The target was a GCN5-like N-acetyltransferase from Micrococcales.

Target sequence: MEKLSLATPNLELVPPCAADAEALTAACQDPQIQRWVPIPVPYTLTDGLEYATTGCDAAWAEGHAAIWTIRLGDKMAGNVGLHRIGHGAADLGFWMVPAFRGRGIITEACRAVLDYGFAPDPEGLGLKRIGWNAYAGNHGSARVAQRLGFRFEGISRLAAVGRDGLEDDWGAGLLATDDRSEQPWPALNGPAGPQAG

Starting nanobody, numbered sequentially along the chain: EVQLLESGGGEVQPGGSLRLSCAASGFIFKFYAMSWYRQAPGKQREWVSTISIFGRTVYAESVKGRFTISRDNAKNTLYLQMSSLRAEDTAVYYCAKPLVPYDTSLGVEFAYWGQGTLVTVKP

Predicted starting complex, target first:
Amino acid sequence: MEKLSLATPNLELVPPCAADAEALTAACQDPQIQRWVPIPVPYTLTDGLEYATTGCDAAWAEGHAAIWTIRLGDKMAGNVGLHRIGHGAADLGFWMVPAFRGRGIITEACRAVLDYGFAPDPEGLGLKRIGWNAYAGNHGSARVAQRLGFRFEGISRLAAVGRDGLEDDWGAGLLATDDRSEQPWPALNGPAGPQAG
Amino acid sequence: EVQLLESGGGEVQPGGSLRLSCAASGFIFKFYAMSWYRQAPGKQREWVSTISIFGRTVYAESVKGRFTISRDNAKNTLYLQMSSLRAEDTAVYYCAKPLVPYDTSLGVEFAYWGQGTLVTVKP
Repeated sequence: MEKLSLATPNLELVPPCAADAEALTAACQDPQIQRWVPIPVPYTLTDGLEYATTGCDAAWAEGHAAIWTIRLGDKMAGNVGLHRIGHGAADLGFWMVPAFRGRGIITEACRAVLDYGFAPDPEGLGLKRIGWNAYAGNHGSARVAQRLGFRFEGISRLAAVGRDGLEDDWGAGLLATDDRSEQPWPALNGPAGPQAG
Repeated sequence: EVQLLESGGGEVQPGGSLRLSCAASGFIFKFYAMSWYRQAPGKQREWVSTISIFGRTVYAESVKGRFTISRDNAKNTLYLQMSSLRAEDTAVYYCAKPLVPYDTSLGVEFAYWGQGTLVTVKP
């Protein structure tokens, strides 16, 4: 698919480019990103440059992913995208540069991406569903998904490949017809589910 | 354009060994978890093994302890070392690339596939 940018009142969402490579590489040194996002470790400037240029270019061109750098002014604040685009569905993925966390930036960025994903062709992708998945225990990502209105769908046991072995996979979904008010996920706190603080 | 070219198949006696290779091009290999699948005659394609971008390996129960998946990111090549081969391992073996970088899912979701290489274990 053709690359495009999105805008919000405070943010620009732009396809990654070579100028992002240093900021991307610096962000990927963060232990929380390395724990929850399946990136190479150690993460090198070569990795960052290849991802931001030929990697993202190929992903856009293949039409199965739409990937944006989150910009607050001239600074890279994080990454957001839709992946596994096909058959009227996709999955939402994101991470934040540590210095920009806790400021509402990721929620604002994700709302713009959801709006684009659900908007009818040609203004958007006309998706019927956007999913969210994370390694079990990623409560930060889960809280963002809850605020965006995702409904919890379950835990797929040992369904994701982590750095140290198989991990349980938390799953949630949002339909084009759902209201996007914040959702409780009582199933994560039930007897069979993992618990967080 | 994504290309996956499997090689190293052939005939082998029970208990024998083979090493399969998959040459990859048209994408940045190190950003993708890579998998082996197989399809015996008249059967559905089944997952064999996955190697993550971290180098972490996982195996189907039927091959655990006998097969070893590996990758060489500098050569853009995926490998499957097969040992203690049995008649039920007879199949066409395929390497597979997921649709997006950093995808950690197990399964048979839509991916790019090679043309396969035939492994025949004699009865």

Every structure and outcome here reflects a computed prediction of the interface, and none was measured in a laboratory.

The first round tried Leu99→Lys in the nanobody's CDR3, where the leucine rested against the target's His64. The predicted effect was negative, so the starting design remained the template, the best design so far. The mutant could not be placed on the target with confidence, which left no contacts to explain the result.

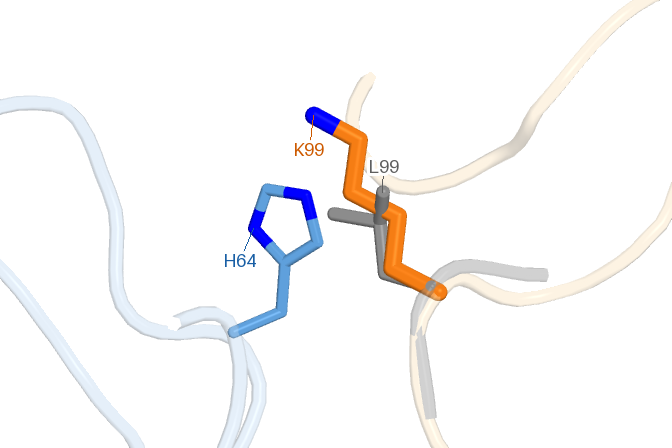
Leu99→Lys beside target His64, with the old side chain in gray, the new one in orange and the target in blue. The close-ups each come from a single predicted structure, whose polar contacts are dashed; the text follows the consensus of the predictions, so the two can differ.

Round two combined Phe54→Gln in CDR2 with Tyr102→Ile and Leu106→Trp in CDR3. On the target, the phenylalanine had covered Pro38, Gly162 and Arg163, the tyrosine Pro38, Ile39, Pro40 and Tyr51, and the leucine Val161 and Leu166. The predicted effect was strongly negative, and all three were discarded. No reliable binding mode emerged. Removing two rings around target Pro38 may have been costly, as may the tryptophan's bulk, but the mutations could not be judged separately.

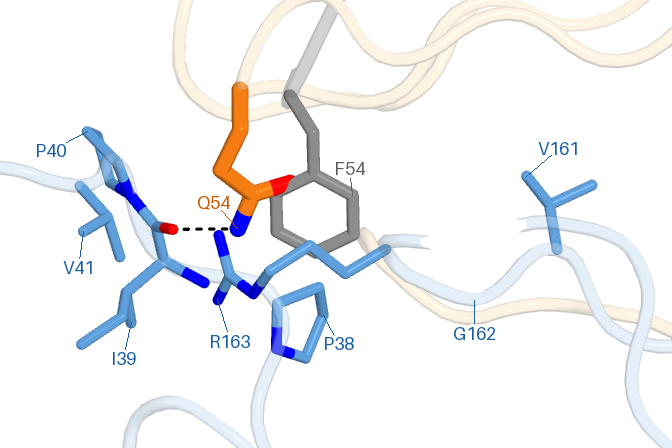
Phe54→Gln amid target residues Pro38 to Val41 and Val161 to Arg163.

Next came Pro101→Met, at a CDR3 proline that only grazed the target's Tyr51. This had a large positive predicted effect, and the mutant became the template. The methionine lay against target Tyr51, Gly55 and Cys56, suggesting that a long, flexible, nonpolar side chain filled space along the helix that proline could not reach. Elsewhere, binder Phe31 picked up target Pro40, and binder Val100 picked up target Arg84. The target's Glu62 traded a salt bridge with binder Lys97 for a hydrogen bond with binder Tyr112.

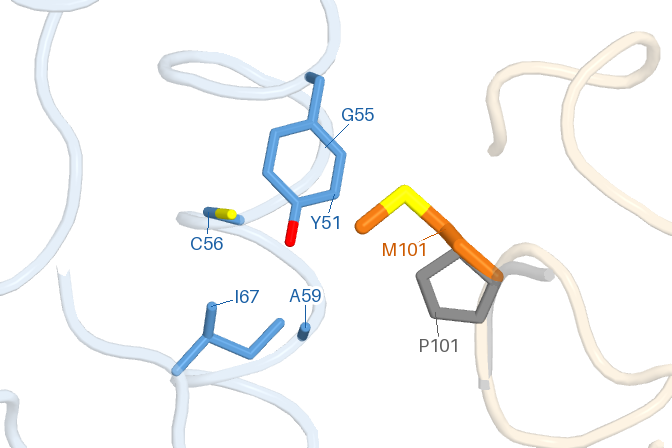
Pro101→Met with the target's Tyr51, Gly55, Cys56, Ala59 and Ile67.

Round four made Leu99→Tyr, Ser105→Val and Phe110→Ser in CDR3. The leucine had touched target His64, the serine had hydrogen-bonded to target Arg84, and the phenylalanine had leaned on target His87. The predicted effect was neutral, and the template stood. The tyrosine kept the histidine contact, the valine replaced a hydrogen bond with packing, and the new serine hardly reached its neighbor. Small gains and losses may have cancelled.

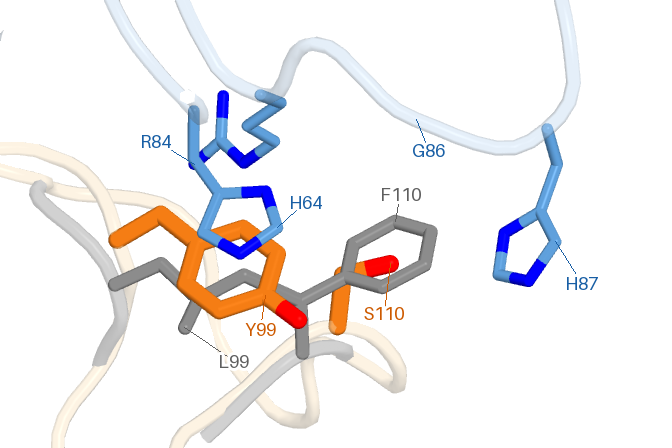
Leu99→Tyr and Phe110→Ser near target His64, Arg84, Gly86 and His87.

In round five, Val100→Glu altered a CDR3 residue that sat against the target's His83 and Arg84. The predicted effect was positive, and the glutamate was carried forward. It preserved both contacts and added hydrogen bonds to target His64, His83 and the backbone of Arg84. A carboxylate probably suited this polar patch because it could accept hydrogen bonds, which valine's side chain cannot.

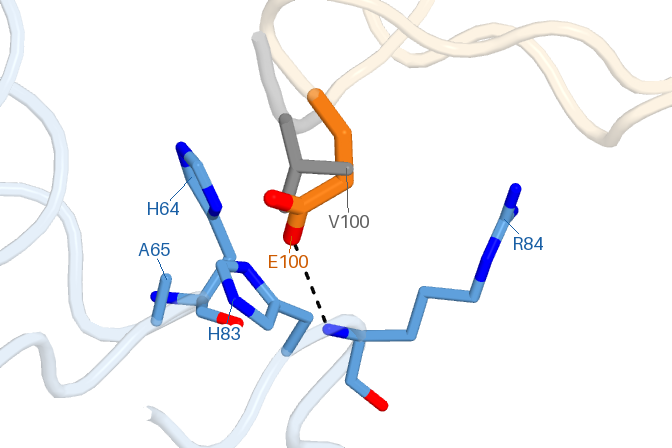
Val100→Glu among the target's His64, Ala65, His83 and Arg84.

Tyr102→Lys followed, replacing the CDR3 ring that lay among target Pro38, Ile39, Pro40 and Tyr51. Here the predicted effect was negative by a wide margin, and the tyrosine stayed. Lysine reached most of the same residues but lost target Pro40, while contacts shifted around binder Arg56 and Val58. This largely nonpolar site likely favored a broad ring over a narrow chain carrying a charge that is costly to bury.

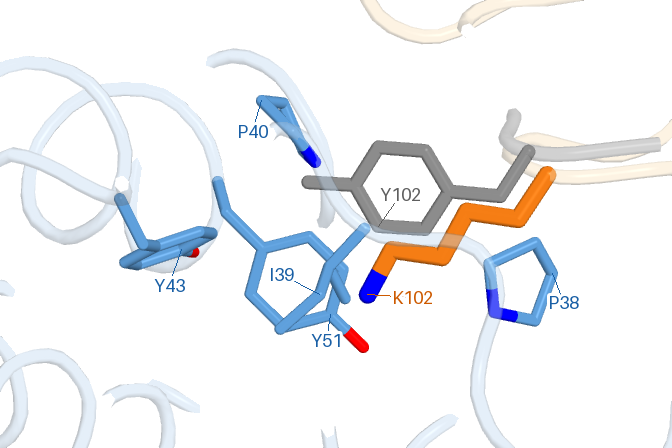
Tyr102→Lys with target Pro38, Ile39, Pro40, Tyr43 and Tyr51.

Round seven brought together Val58→Leu, Leu99→Lys and Ala111→Asp. The CDR2 valine had brushed target Val161 and Leu166, the leucine had met target His64 through packing and a backbone hydrogen bond, and the alanine had no lasting partner. The prediction was essentially unchanged, so none was kept. Binder positions 58 and 99 retained their contacts, while the aspartate sat near the like charge of target Glu62. Any repulsion may have been offset as binder Thr104 and Leu106 gained packing on target Val161 and Ala159, respectively.

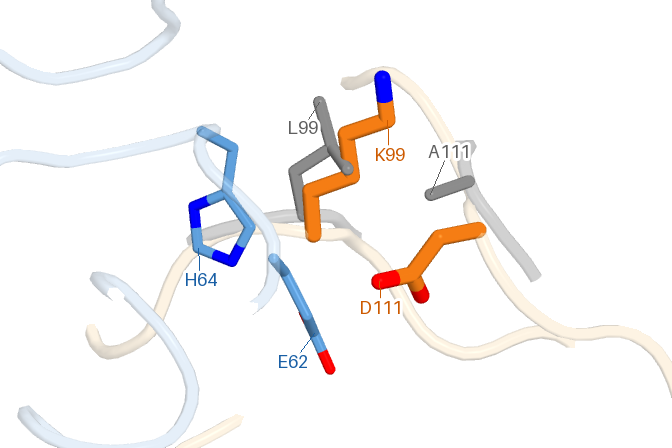
Leu99→Lys and Ala111→Asp beside the target's Glu62 and His64.

The eighth round tested Ile28→Val, Arg56→Asn and Ser105→Ala, one in each CDR. On the target, the isoleucine had contacted Glu50 and Thr54, the arginine Val161 and Gly165, and the serine, faintly, Arg84 and Ala159. With a neutral predicted effect, the template was retained. The valine and alanine reproduced the old contacts. The asparagine gave up target Gly165 for a hydrogen bond to the backbone of target Arg163, possibly an even exchange.

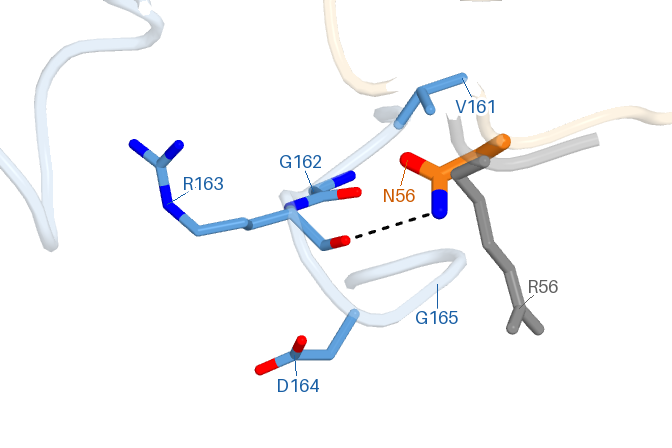
Arg56→Asn along the target segment from Val161 to Gly165.

Round nine grouped Ile28→Val and Val58→Leu with Phe110→Met. The isoleucine had rested on target Glu50 and Thr54, the valine had skimmed target Val161 and Leu166, and the phenylalanine by now had no stable contact. Together they had a positive predicted effect, and all three entered the template. Their own contacts stayed as before and did not explain the gain, so no single mutation could be credited. Binder Ile53 did gain target Pro38, and binder Leu106 shifted from target Val161 to Ala159, perhaps reflecting a small resettling of the loops.

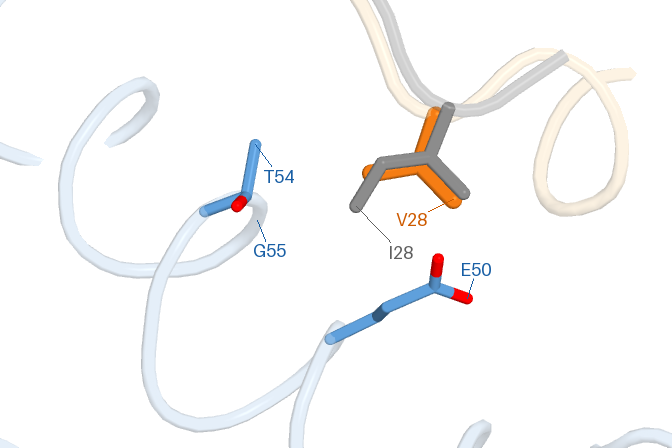
Ile28→Val next to target Glu50, Thr54 and Gly55.

Ser52→Arg, in round ten, lengthened a CDR2 residue that only just reached the target's Val161. Its predicted effect was negative, and the serine was kept. The arginine did pack against that valine, and binder Thr104 gained target Tyr135, but binder Ile53 lost target Pro38. Placing a charge beside a nonpolar side chain may have cost more than the closer contact returned.

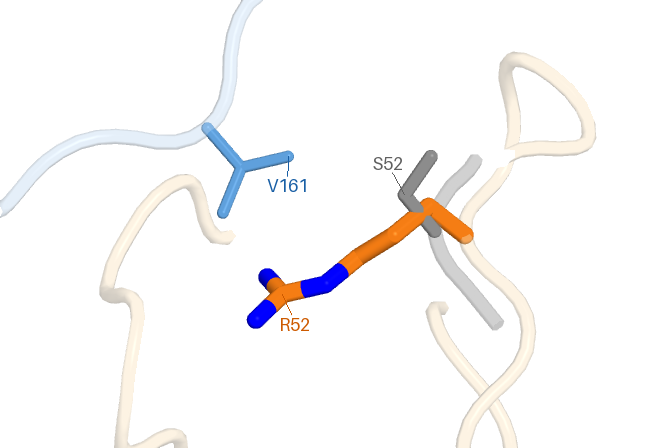
Ser52→Arg beside the target's Val161.

Round eleven introduced Phe54→Asp, Glu100→Met and Leu106→Val. The phenylalanine had lain on target Pro38, Gly162 and Arg163, the glutamate had bonded to target His64, His83 and Arg84, and the leucine had touched target Ala159 and Leu166. The set was dropped after a negative predicted effect. The aspartate formed a salt bridge with target Arg163 but lacked the ring's packing, and the methionine lost the glutamate's hydrogen bonds. The valine kept a backbone hydrogen bond with target Ala159 while exchanging target Leu166 for Ala160. Any of these losses could have contributed.

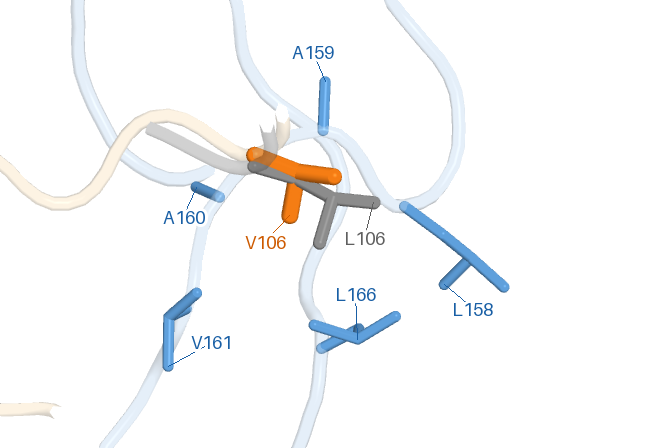
Leu106→Val with target Leu158 to Val161 and Leu166.

Round twelve took Arg56→Asn alone, where the arginine ran along target Val161, Asp164 and Gly165. The predicted effect was neutral, leaving the template in place. The asparagine again touched target Val161 and bonded to the backbone of target Arg163. Apparently this stretch accepted a short hydrogen-bonding side chain about as readily as a long one lying across it.

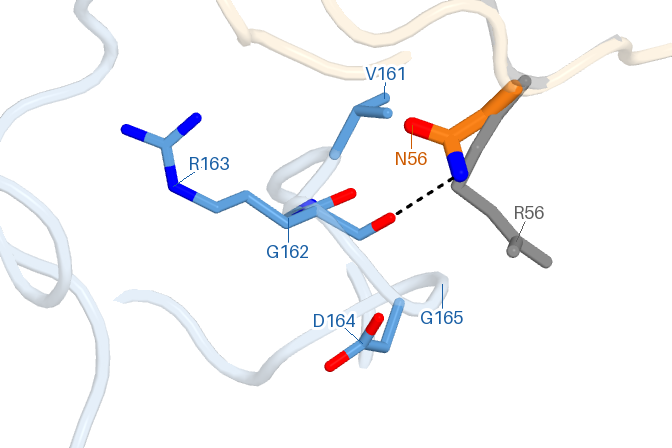
Arg56→Asn with the target's Val161, Gly162, Arg163, Asp164 and Gly165.

In round thirteen, Leu99→Lys was made singly on the current template, whose leucine still met target His64. This time the predicted effect was negligible, and the mutation was not adopted. The lysine packed on the same histidine, presumably through its aliphatic stem. Since the identical mutation had hurt the starting design, the changes accumulated since then may have made the interface more tolerant.

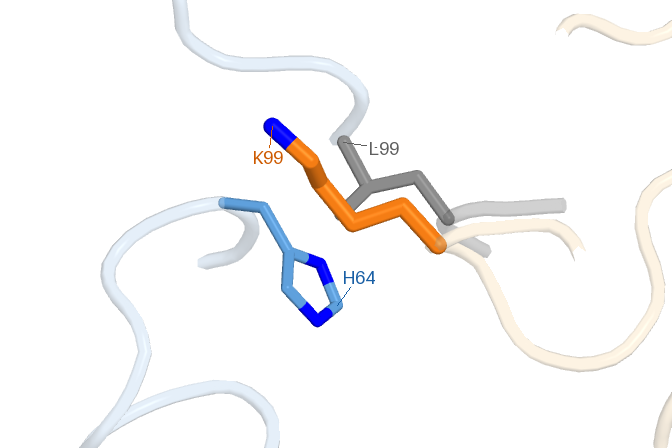
Leu99→Lys next to target His64.

Round fourteen comprised Ser52→Phe, Leu58→Ile and Thr104→Tyr. The serine had glanced off target Val161, and the leucine off target Val161 and Leu166, while the threonine had touched target Pro38 and paired its backbone with that of target Val161. The net predicted effect was neutral, and the template held. The phenylalanine settled on target Val161, and the isoleucine made no persistent contact. The tyrosine kept the threonine's interactions, reached target Tyr135 and Ala160, and hydrogen-bonded to target Asp169. There seemed to be room for larger residues, though the added contacts brought this combination no advantage.

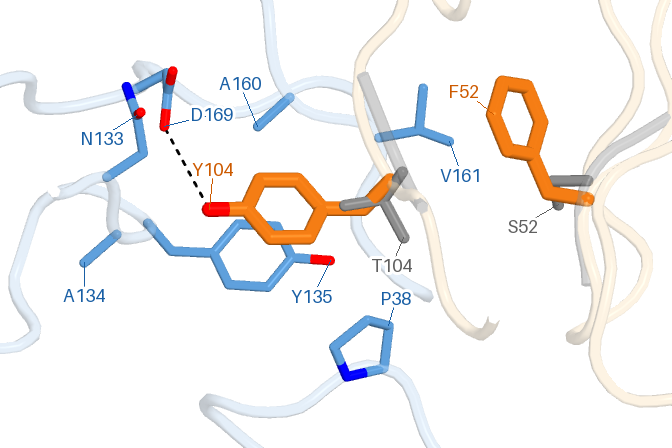
Thr104→Tyr and Ser52→Phe with target residues including Pro38, Tyr135, Ala160, Val161 and Asp169.

Arg56→Asn, Glu100→Val and Tyr102→Phe made up round fifteen. On the target, the arginine had contacted Val161, Asp164 and Gly165, the glutamate His64, His83 and Arg84, and the tyrosine Pro38, Pro40 and Tyr51. The prediction hardly moved, and nothing was carried forward. Phenylalanine kept the tyrosine's contacts, suggesting that the ring mattered more than the hydroxyl. The asparagine repeated its bond to the target backbone, and the valine retained only target Arg84. The contacts did not reveal why losing the glutamate was tolerated here.

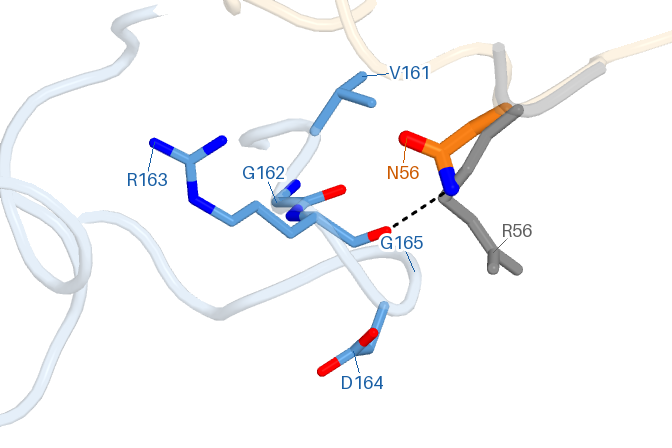
Arg56→Asn beside target residues Val161 through Gly165.

Round sixteen tried Phe54→Trp, Glu100→Ser and Thr104→Ile. The phenylalanine had covered target Pro38, Gly162 and Arg163, the glutamate had engaged target His64, His83 and Arg84, and the threonine had met target Pro38 and Val161. The predicted effect came out neutral, so the template was unchanged. Tryptophan preserved the ring contacts and added a hydrogen bond to the backbone of target Ile39. Isoleucine kept the backbone pairing and spread onto target Ala134, Tyr135 and Ala160. These additions may have compensated for the serine, which scarcely reached the polar patch.

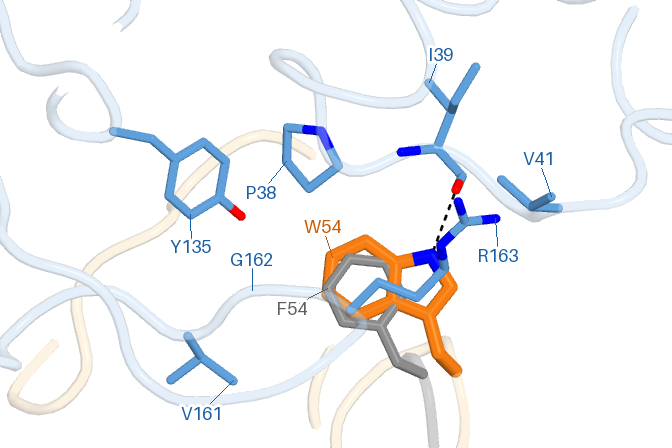
Phe54→Trp among target Pro38, Ile39, Val41, Tyr135 and Val161 to Arg163.

In round seventeen, Tyr112→His replaced the CDR3 tyrosine that hydrogen-bonded to target Glu62. No appreciable effect was predicted, and the tyrosine remained. The histidine found no consistent partner, which implied that this hydrogen bond contributed little.

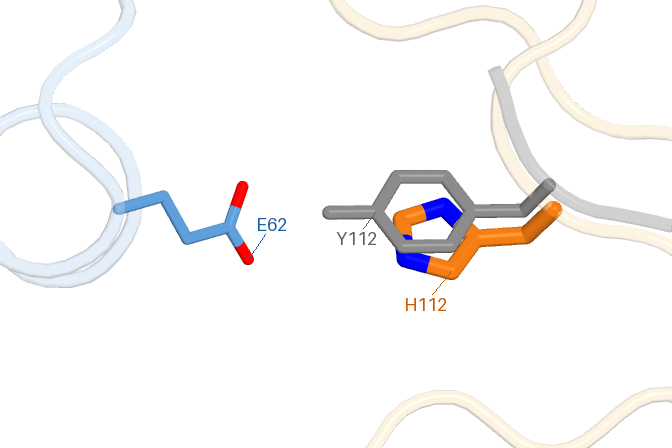
Tyr112→His near the target's Glu62.

The best design overall was the template from round nine, carrying Ile28→Val, Val58→Leu, Val100→Glu, Pro101→Met and Phe110→Met. Relative to the start, their combined predicted effect was strongly positive, and the interface was modelled with confidence.

Its sequence: EVQLLESGGGEVQPGGSLRLSCAASGFVFKFYAMSWYRQAPGKQREWVSTISIFGRTLYAESVKGRFTISRDNAKNTLYLQMSSLRAEDTAVYYCAKPLEMYDTSLGVEMAYWGQGTLVTVKP

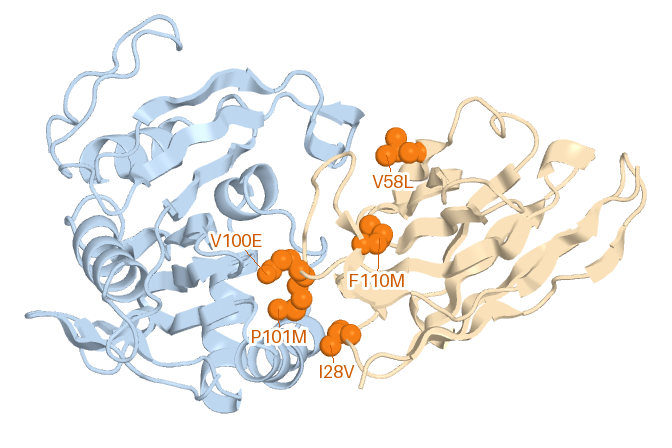
The whole final complex, with the target in pale blue, the nanobody in pale orange and the side chains that differ from the start as orange spheres.

Taken together, the predictions favored a binder anchored through CDR3, with a long nonpolar side chain at position 101 against target Tyr51 and Gly55, and an aromatic ring at 102 against target Pro38, Pro40 and Tyr51. Glutamate at binder position 100 suited the target's His64, His83 and Arg84, although some combinations did as well without it. An aromatic residue at binder position 54 and leucine at 106 also appeared preferable, but neither was tested alone. Binder residues 104 and 106 paired their backbones with target Val161 and Ala159. In CDR1, Lys30 formed salt bridges with target Asp47 and Glu50, and binder Phe31 packed on the same helix, though these two binder residues were never varied.

Binder positions 56 and 112 were more forgiving, as was 99 in the later templates, and the mutations at 28, 58 and 110 were supported only as a set. The predictions argued against lysine at 102, arginine at 52 and, less certainly, a smaller polar residue at 54. They favored placing charge where the target offered polar partners and keeping its nonpolar surfaces covered by rings or aliphatic side chains.